The surface covered by the starting nanobody runs from the N-terminal strand of the target, a bacterial winged helix-turn-helix domain-containing protein, across two helices and the loop between them.

Target sequence: MYLDYNNRIAFHKNRKINLTVKEFDILFFLASYPGQVFTHRQIYETVWGKEYFCDEGNVTAHIGHIRKKIELDPRNPVFIQTVRGIGYKFAKK

Starting nanobody: QVQLVESGGGLVQAGGSLRLSCAASGRTSSIVLVGWFRQAQGKEREFVATIYFSDGRTYYTNSVKGRFTISRDDATNTVYLQMNSLKPEDTAIYYCAAVGNPDNPDDEDDYVNNYWGQGTQVTVSS

Predicted complex (target, then binder):
Amino acid sequence: MYLDYNNRIAFHKNRKINLTVKEFDILFFLASYPGQVFTHRQIYETVWGKEYFCDEGNVTAHIGHIRKKIELDPRNPVFIQTVRGIGYKFAKK
Amino acid sequence: QVQLVESGGGLVQAGGSLRLSCAASGRTSSIVLVGWFRQAQGKEREFVATIYFSDGRTYYTNSVKGRFTISRDDATNTVYLQMNSLKPEDTAIYYCAAVGNPDNPDDEDDYVNNYWGQGTQVTVSS
């Protein structure tokens, strides 16, 4: 999978993946540091550029949308992995 | 390829200040963002702060907000972490990491390029 931040373009198996700006920014941020666990707050504040309030479901919903677009089986993700009770990480190689 | 060199670590009393530097060399035009991470002995590496090169947007983990400032000098390809009001719990090895677009899109294992420095020790005494 290839990510181009300047153009906000993602490719997987030679096909363009149609991501929203927020979906791309979340995917790129997680993929930037494979294996690093980021909390919902860290993802939200980095990608939205503002303080985290009462919208914990917003990050979770975006992760679900990204998984439907990049994972072969979103219920068994291989790229974006959940770390229960903490947040999300991007898989190491 | 990008090489990163951290500097500016050391021993400081609680309440004191340090300025870390992350000097980048090599193919620096591909860098999209730089982040600072830290790892205390016996703990996992944790995110501290990041700065985006396109618009200067910055983000901080809650425990350092208001005390740490990340900044960039485009002329020298250097990113700084100004650490004020240091506490003993800030004691860690600090790493900078640069992230850029890959040069070769056919490399399926390199979705982005990331590069890490070797780290610089910060020790805050009580």
């Amino acid at each position: 999978m290839y990510l181009d931040y300047n153009n906000r373009i993602a490719f997987h198996k030679n096909r363009k993946i149609n991501l929203t700006v927020k979906e791309f920014d979340i995917l790129f941020f997680l993929a930037s540091y494979p294996g690093q666990v980021f909390t919902h707050r860290q993802i939200y504040e980095t990608v939205w550029g503002k303080e985290y309030f009462c919208d914990e479901g917003n990050v979770t919903a975006h992760i679900g949308h990204i998984r439907k677009k990049i994972e072969l089986d979103p219920r068994n993700p291989v790229f974006i992995q959940t770390v229960r009770g903490i947040g999300y990480k991007f898989a190491k190689k | 390829q990008v090489q990163l060199v951290e500097s500016g670590g050391g021993l400081v009393q609680a309440g004191g200040s340090l300025r870390l530097s992350c000097a980048a060399s090599g193919r620096t035009s591909s860098i999209v963002l730089v982040g600072w991470f830290r790892q205390a002995q016996g703990k996992e590496r944790e995110f501290v702060a990041t700065i985006y090169f396109s618009d200067g947007r910055t983000y901080y983990t809650n425990s350092v907000k208001g005390r740490f400032t990340i900044s960039r000098d485009d002329a020298t390809n250097t990113v700084y972490l100004q650490m004020n009001s240091l506490k003993p719990e800030d004691t860690a090895i600090y790493y900078c990491a640069a992230v850029g677009n890959p040069d070769n899109p056919d490399d399926e294992d390199d979705y982005v390029n990331n590069y890490w420095g070797q780290g610089t020790q910060v020790t805050v005494s009580s």

Numbering is sequential along each chain and follows no antibody scheme. The binder's CDR3 lies along target residues M1 to Y5 and joins CDR1 over F28, S32 and Y33. CDR2 reaches the target's Y5 and T46, while the framework meets its Y33, Q36, F38 and E45. All structures and outcomes described here are computed, and none has been measured in the laboratory. Each round alters the binder and is compared with the baseline, the best design up to that point.

## Round 1: V112Y

V112Y is predicted to be very harmful. The CDR3 valine rests against the target's L3 and F28, whereas the tyrosine variant cannot be placed reliably on the target. The ring is probably too large for the space.

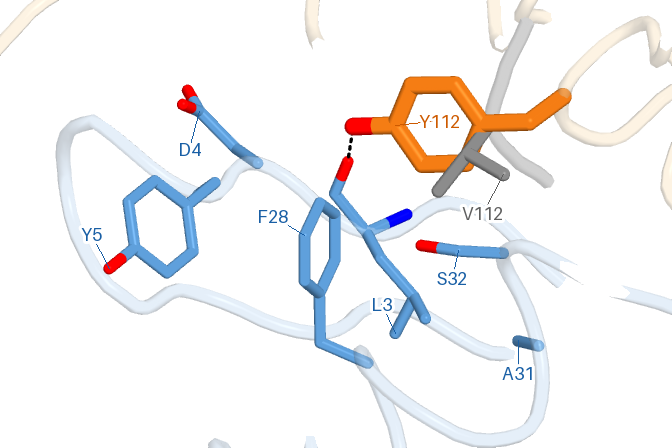
V112Y beside target residues L3, F28, A31 and S32, with the old side chain gray, the new one orange and the target's residues blue. Throughout, dashed lines are the polar contacts of just the one model drawn; the text goes by what most predictions agree on, which may be fewer bonds.

## Round 2: V34M/S54K

Together, V34M/S54K are predicted to be very harmful. V34 in CDR1 only grazes the target's Y33, as S54 in CDR2 does its Y5. With both side chains lengthened, no dependable binding arrangement emerges, and either could be responsible.

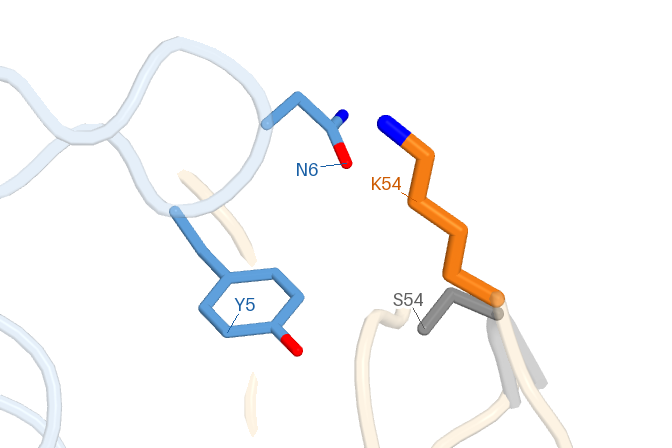
S54K with target residues Y5 and N6.

## Round 3: G35M/N114V

The prediction for G35M/N114V is strongly harmful. G35 in CDR1 lies at the edge of the target's Y33, and N114 in CDR3 hydrogen-bonds to the backbone of target S32. The variant's position on the target is uncertain. Methionine may crowd the site and valine cannot form a side-chain hydrogen bond, but the effects are not separable.

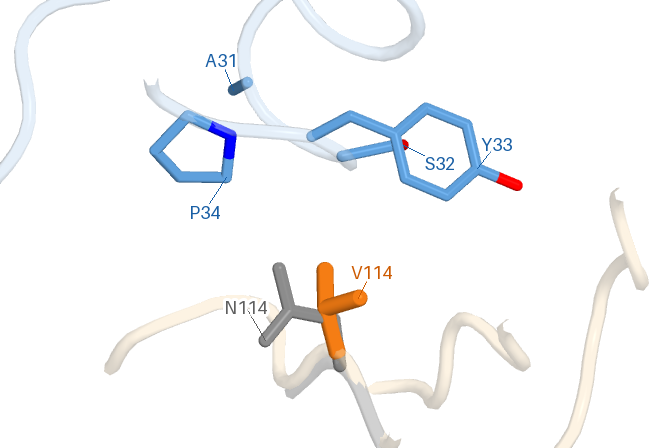
N114V, laid onto the earlier design's pose, with target residues A31, S32, Y33 and P34.

## Round 4: L33F

L33F is predicted to be helpful and enters the baseline. The CDR1 leucine touches only the target's Y33, while phenylalanine also reaches its F28, F29 and S32. A broad, flat ring seems to fill this aromatic patch more completely. Binder F47 also gains contact with target F29.

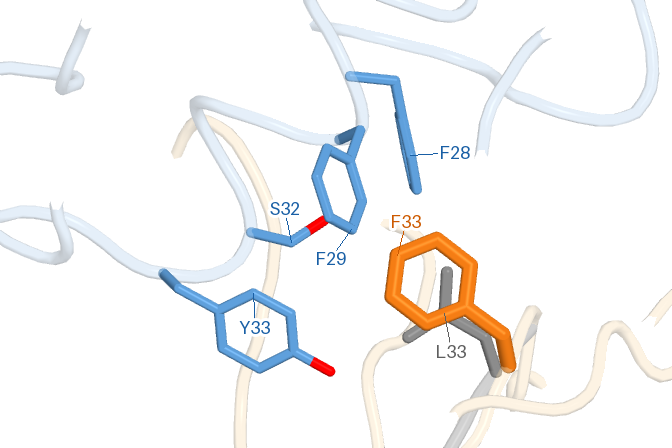
L33F among target residues F28, F29, S32 and Y33.

## Round 5: Y52R

Y52R is predicted to be very harmful. The CDR2 tyrosine sits against the target's Y5 and T46, but arginine merely brushes Y5. A flexible, charged chain appears to be a poor replacement for the ring. Binder W116 also loses contact with target Y33.

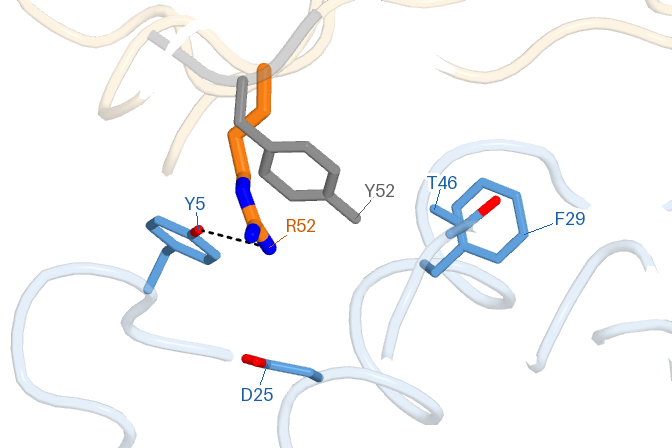
Y52R with target residues Y5, D25, F29 and T46.

## Round 6: R57E

Substituting R57E is likewise predicted to be very harmful. In this baseline, the CDR2 arginine hydrogen-bonds to the target's Y5 and the backbone of its V47, and touches its G49. The glutamate variant yields no trustworthy complex. Glutamate cannot donate these bonds and may be repelled by the target's nearby D25.

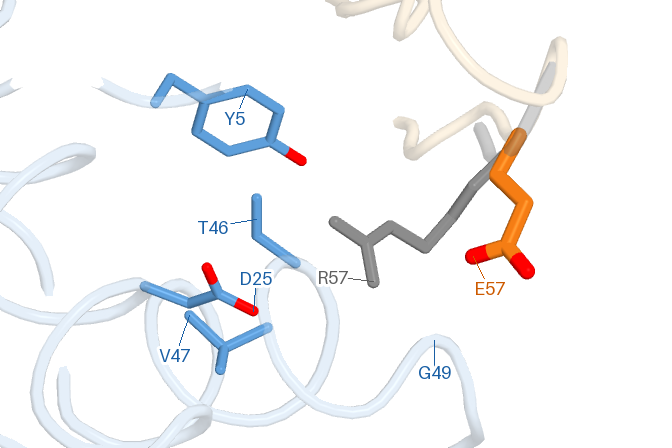
R57E with target residues Y5, D25, T46, V47 and G49.

## Round 7: Y52S

For Y52S, the predicted effect is severely harmful. Serine keeps no lasting contact where tyrosine meets the target's Y5 and T46, and binder F33 trades target F29, S32 and Y33 for Y5. Since both a long and a short replacement fare badly, the ring probably helps seat CDR1 and CDR2 together.

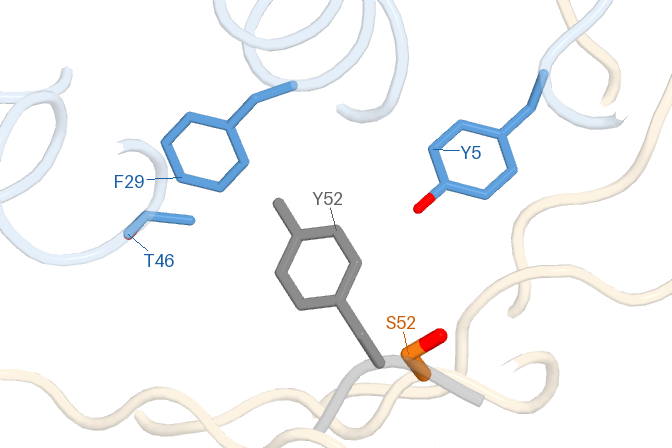
Y52S with target residues Y5, F29 and T46.

## Round 8: R57L/D110W

The pair R57L/D110W is predicted to be harmful. Leucine gives up the arginine's hydrogen bonds and makes no persistent target contact. In CDR3, D110 only skims the target's M1 and K93, while the tryptophan lies against its Y2. Binder E108 loses backbone bonds to target M1 and K13. This round alone cannot apportion the cost.

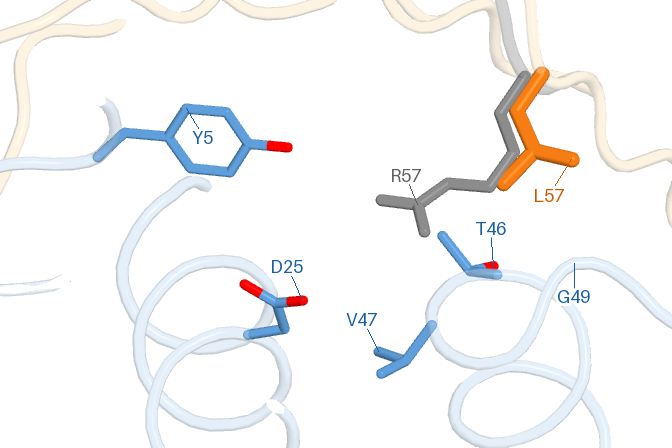
R57L with target residues Y5, D25, T46, V47 and G49.

## Round 9: D110W/N114A

D110W/N114A is predicted to be helpful, and both substitutions join L33F in the baseline. In place of the aspartate's marginal contacts, W110 now nestles among the target's M1, I70, F79 and F90 and forms a backbone hydrogen bond with M1. These nonpolar residues plausibly suit an indole better than a charge, although the tryptophan does not settle there in round 8.

A114 retains a hydrogen bond to target S32, made between backbones, and adds contact with target Y33. Neither substitution is tried alone, so the credit belongs to the pair.

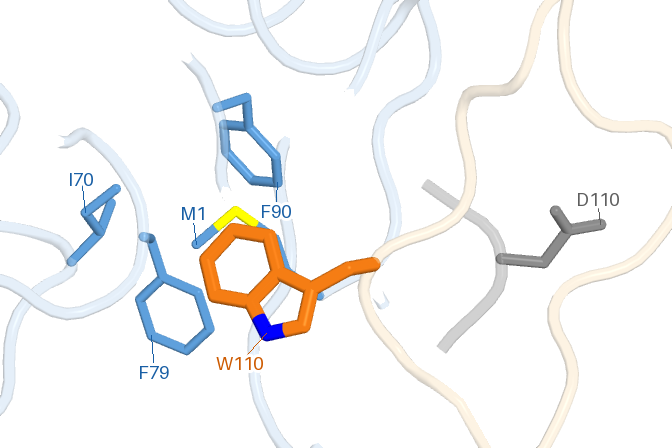
D110W with target residues M1, I70, F79 and F90, the old binder laid onto the new pose.

## Round 10: V99S

V99S is predicted to be harmful. The CDR3 valine touches the target's F28, S32 and Y33. Serine hydrogen-bonds to S32 but leaves both rings, and binder A114 also loses target Y33. The polar bond apparently does not repay the lost nonpolar packing.

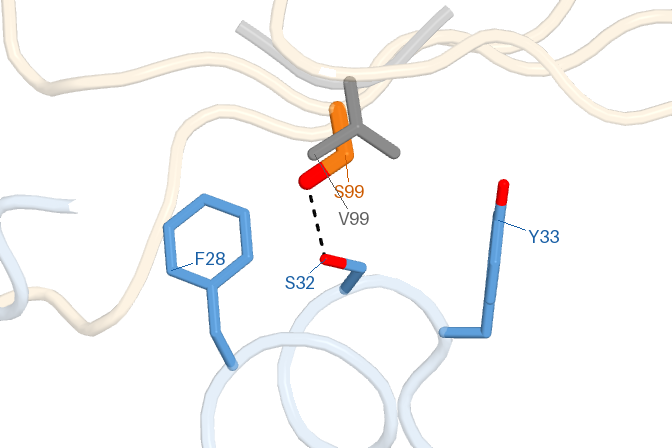
V99S with target residues F28, S32 and Y33.

## Round 11: R57L

On its own, R57L is predicted to be harmful. Arginine now only grazes the target's Y5, T46 and V47, so the leucine's lack of stable contact explains little. Binder Y52 also exchanges its packing against target T46 for a hydrogen bond to that residue's backbone. The result suggests that R57L contributes to the cost in round 8.

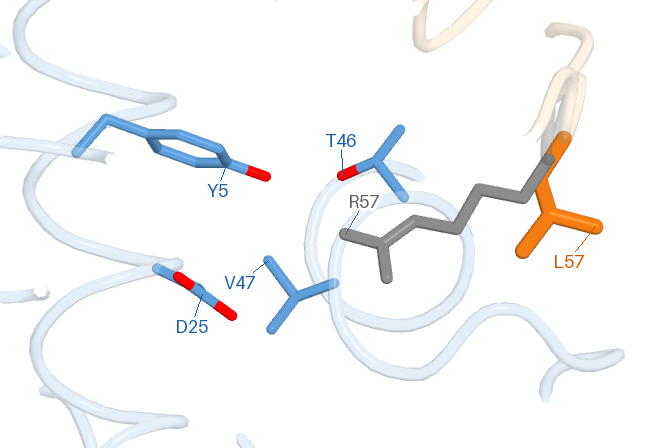
R57L with target residues Y5, D25, T46 and V47.

## Round 12: A97M

A97M is predicted to be very harmful. The alanine, at the base of CDR3, lightly contacts the target's Y33, and with methionine the complex cannot be modelled with confidence. Slight contact need not mean spare room, and the longer chain may crowd the tyrosine or neighboring binder residues.

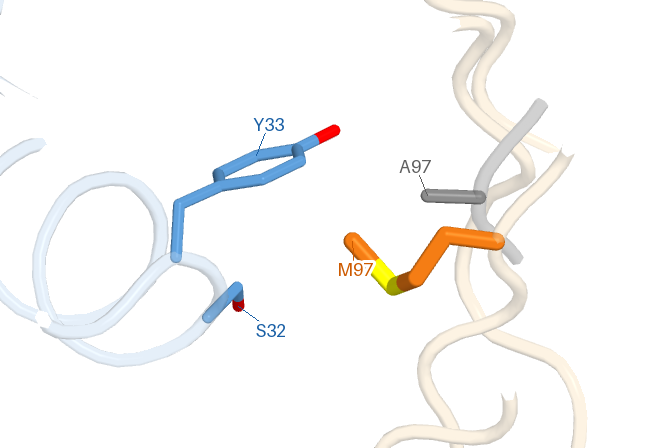
A97M with target residues S32 and Y33.

## Round 13: P102R

The prediction for P102R is helpful, and it is carried into the baseline. The CDR3 proline leans on the target's Y2, whereas arginine lies against its M1 and forms a backbone hydrogen bond with its L3. Proline lacks a backbone NH, so the gain may owe more to pairing with the target's strand than to charge. Binder W110 also gains target H12, and binder Y111 gains target F79 and a bond to the backbone of A91.

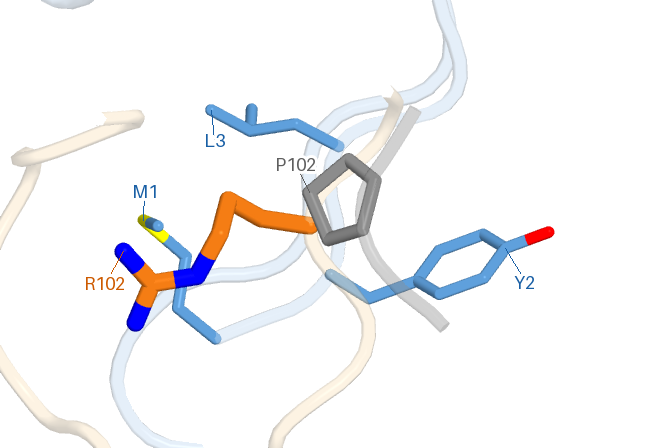
P102R beside target residues M1, Y2 and L3.

## Round 14: F33W/A114R

In combination, F33W/A114R are predicted to be very harmful. Binder F33 covers the target's F28, F29, S32 and Y33, and A114 adjoins the last two. Enlarging both leaves no credible placement on the target. Crowding is a likely cause, though it cannot be assigned to either residue.

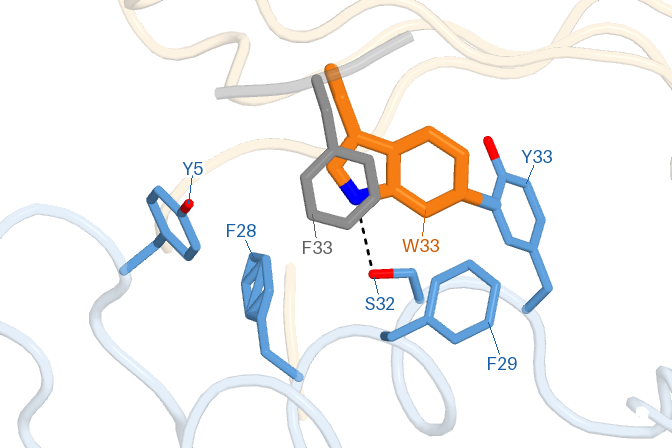
F33W with target residues Y5, F28, F29, S32 and Y33.

## Round 15: F33T

F33T is predicted to be strongly harmful. Threonine loses the target's F28, F29 and S32 and scarcely reaches its Y33. Together with the gain from leucine to phenylalanine, this suggests that the patch needs a sizeable nonpolar face.

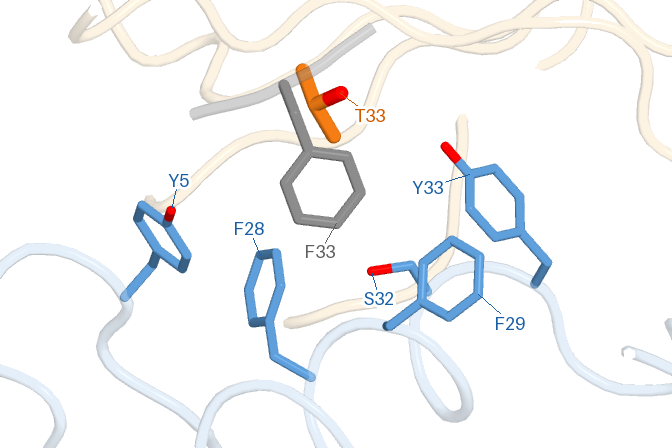
F33T with target residues Y5, F28, F29, S32 and Y33.

## Round 16: N113Y

N113Y is predicted to be harmful. The CDR3 asparagine forms a backbone hydrogen bond with target A31, whereas tyrosine lies against target K93. Binder W110 loses the target's I70 and F90, and binder Y111 loses its F79. The new ring seems to draw the loop away from more valuable contacts.

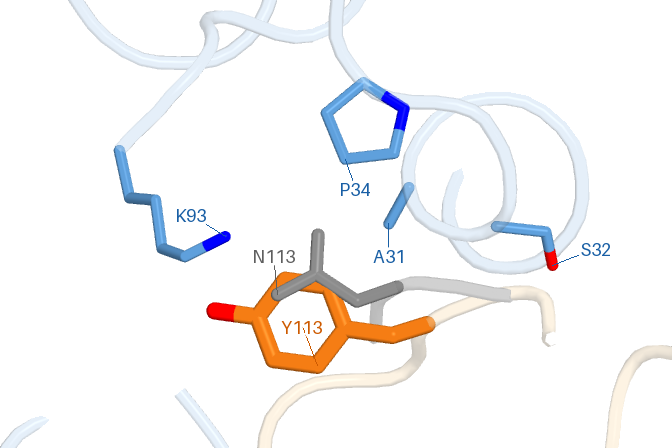
N113Y with target residues A31, S32, P34 and K93.

## What the predictions favor

The best design overall is that of round 13, carrying L33F/P102R/D110W/N114A. It is predicted to be far better than the start, and its interface is modelled with confidence.

Final nanobody: QVQLVESGGGLVQAGGSLRLSCAASGRTSSIVFVGWFRQAQGKEREFVATIYFSDGRTYYTNSVKGRFTISRDDATNTVYLQMNSLKPEDTAIYYCAAVGNRDNPDDEDWYVNAYWGQGTQVTVSS

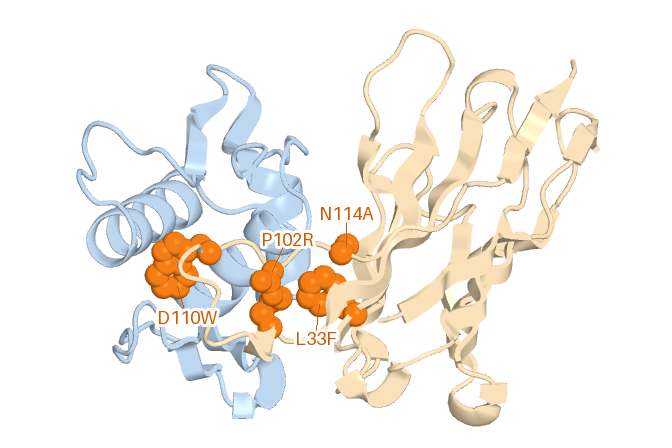
The whole final complex, with the target pale blue, the binder pale orange and the side chains that differ from the start as orange spheres.

The predictions favor nonpolar cover for the target's aromatic patch at F28, F29 and Y33, supplied by phenylalanine at binder position 33 and compact valines at 99 and 112. In CDR2, they favor tyrosine at 52 against target Y5 and T46, and arginine at 57 within reach of the target's backbone. The framework contacts, including the salt bridge from binder K65 to target E45, are present in the final design but never varied.

In CDR3, the favored arrangement combines backbone hydrogen bonds, from binder R102 to target L3 and from binder residues 112 to 114 to target A31 and S32, with W110 against the target's I70, F79 and F90. The evidence for W110 is shared with the small alanine at 114.

The substitutions to avoid are small polar residues at binder positions 33, 52 and 99, arginine at 52, glutamate or leucine at 57, and bulky side chains at 97, 112 and 113. Enlargements at 34, 35, 54 and 114, and tryptophan at 33, also warrant caution, although they are predicted to be harmful only as members of pairs.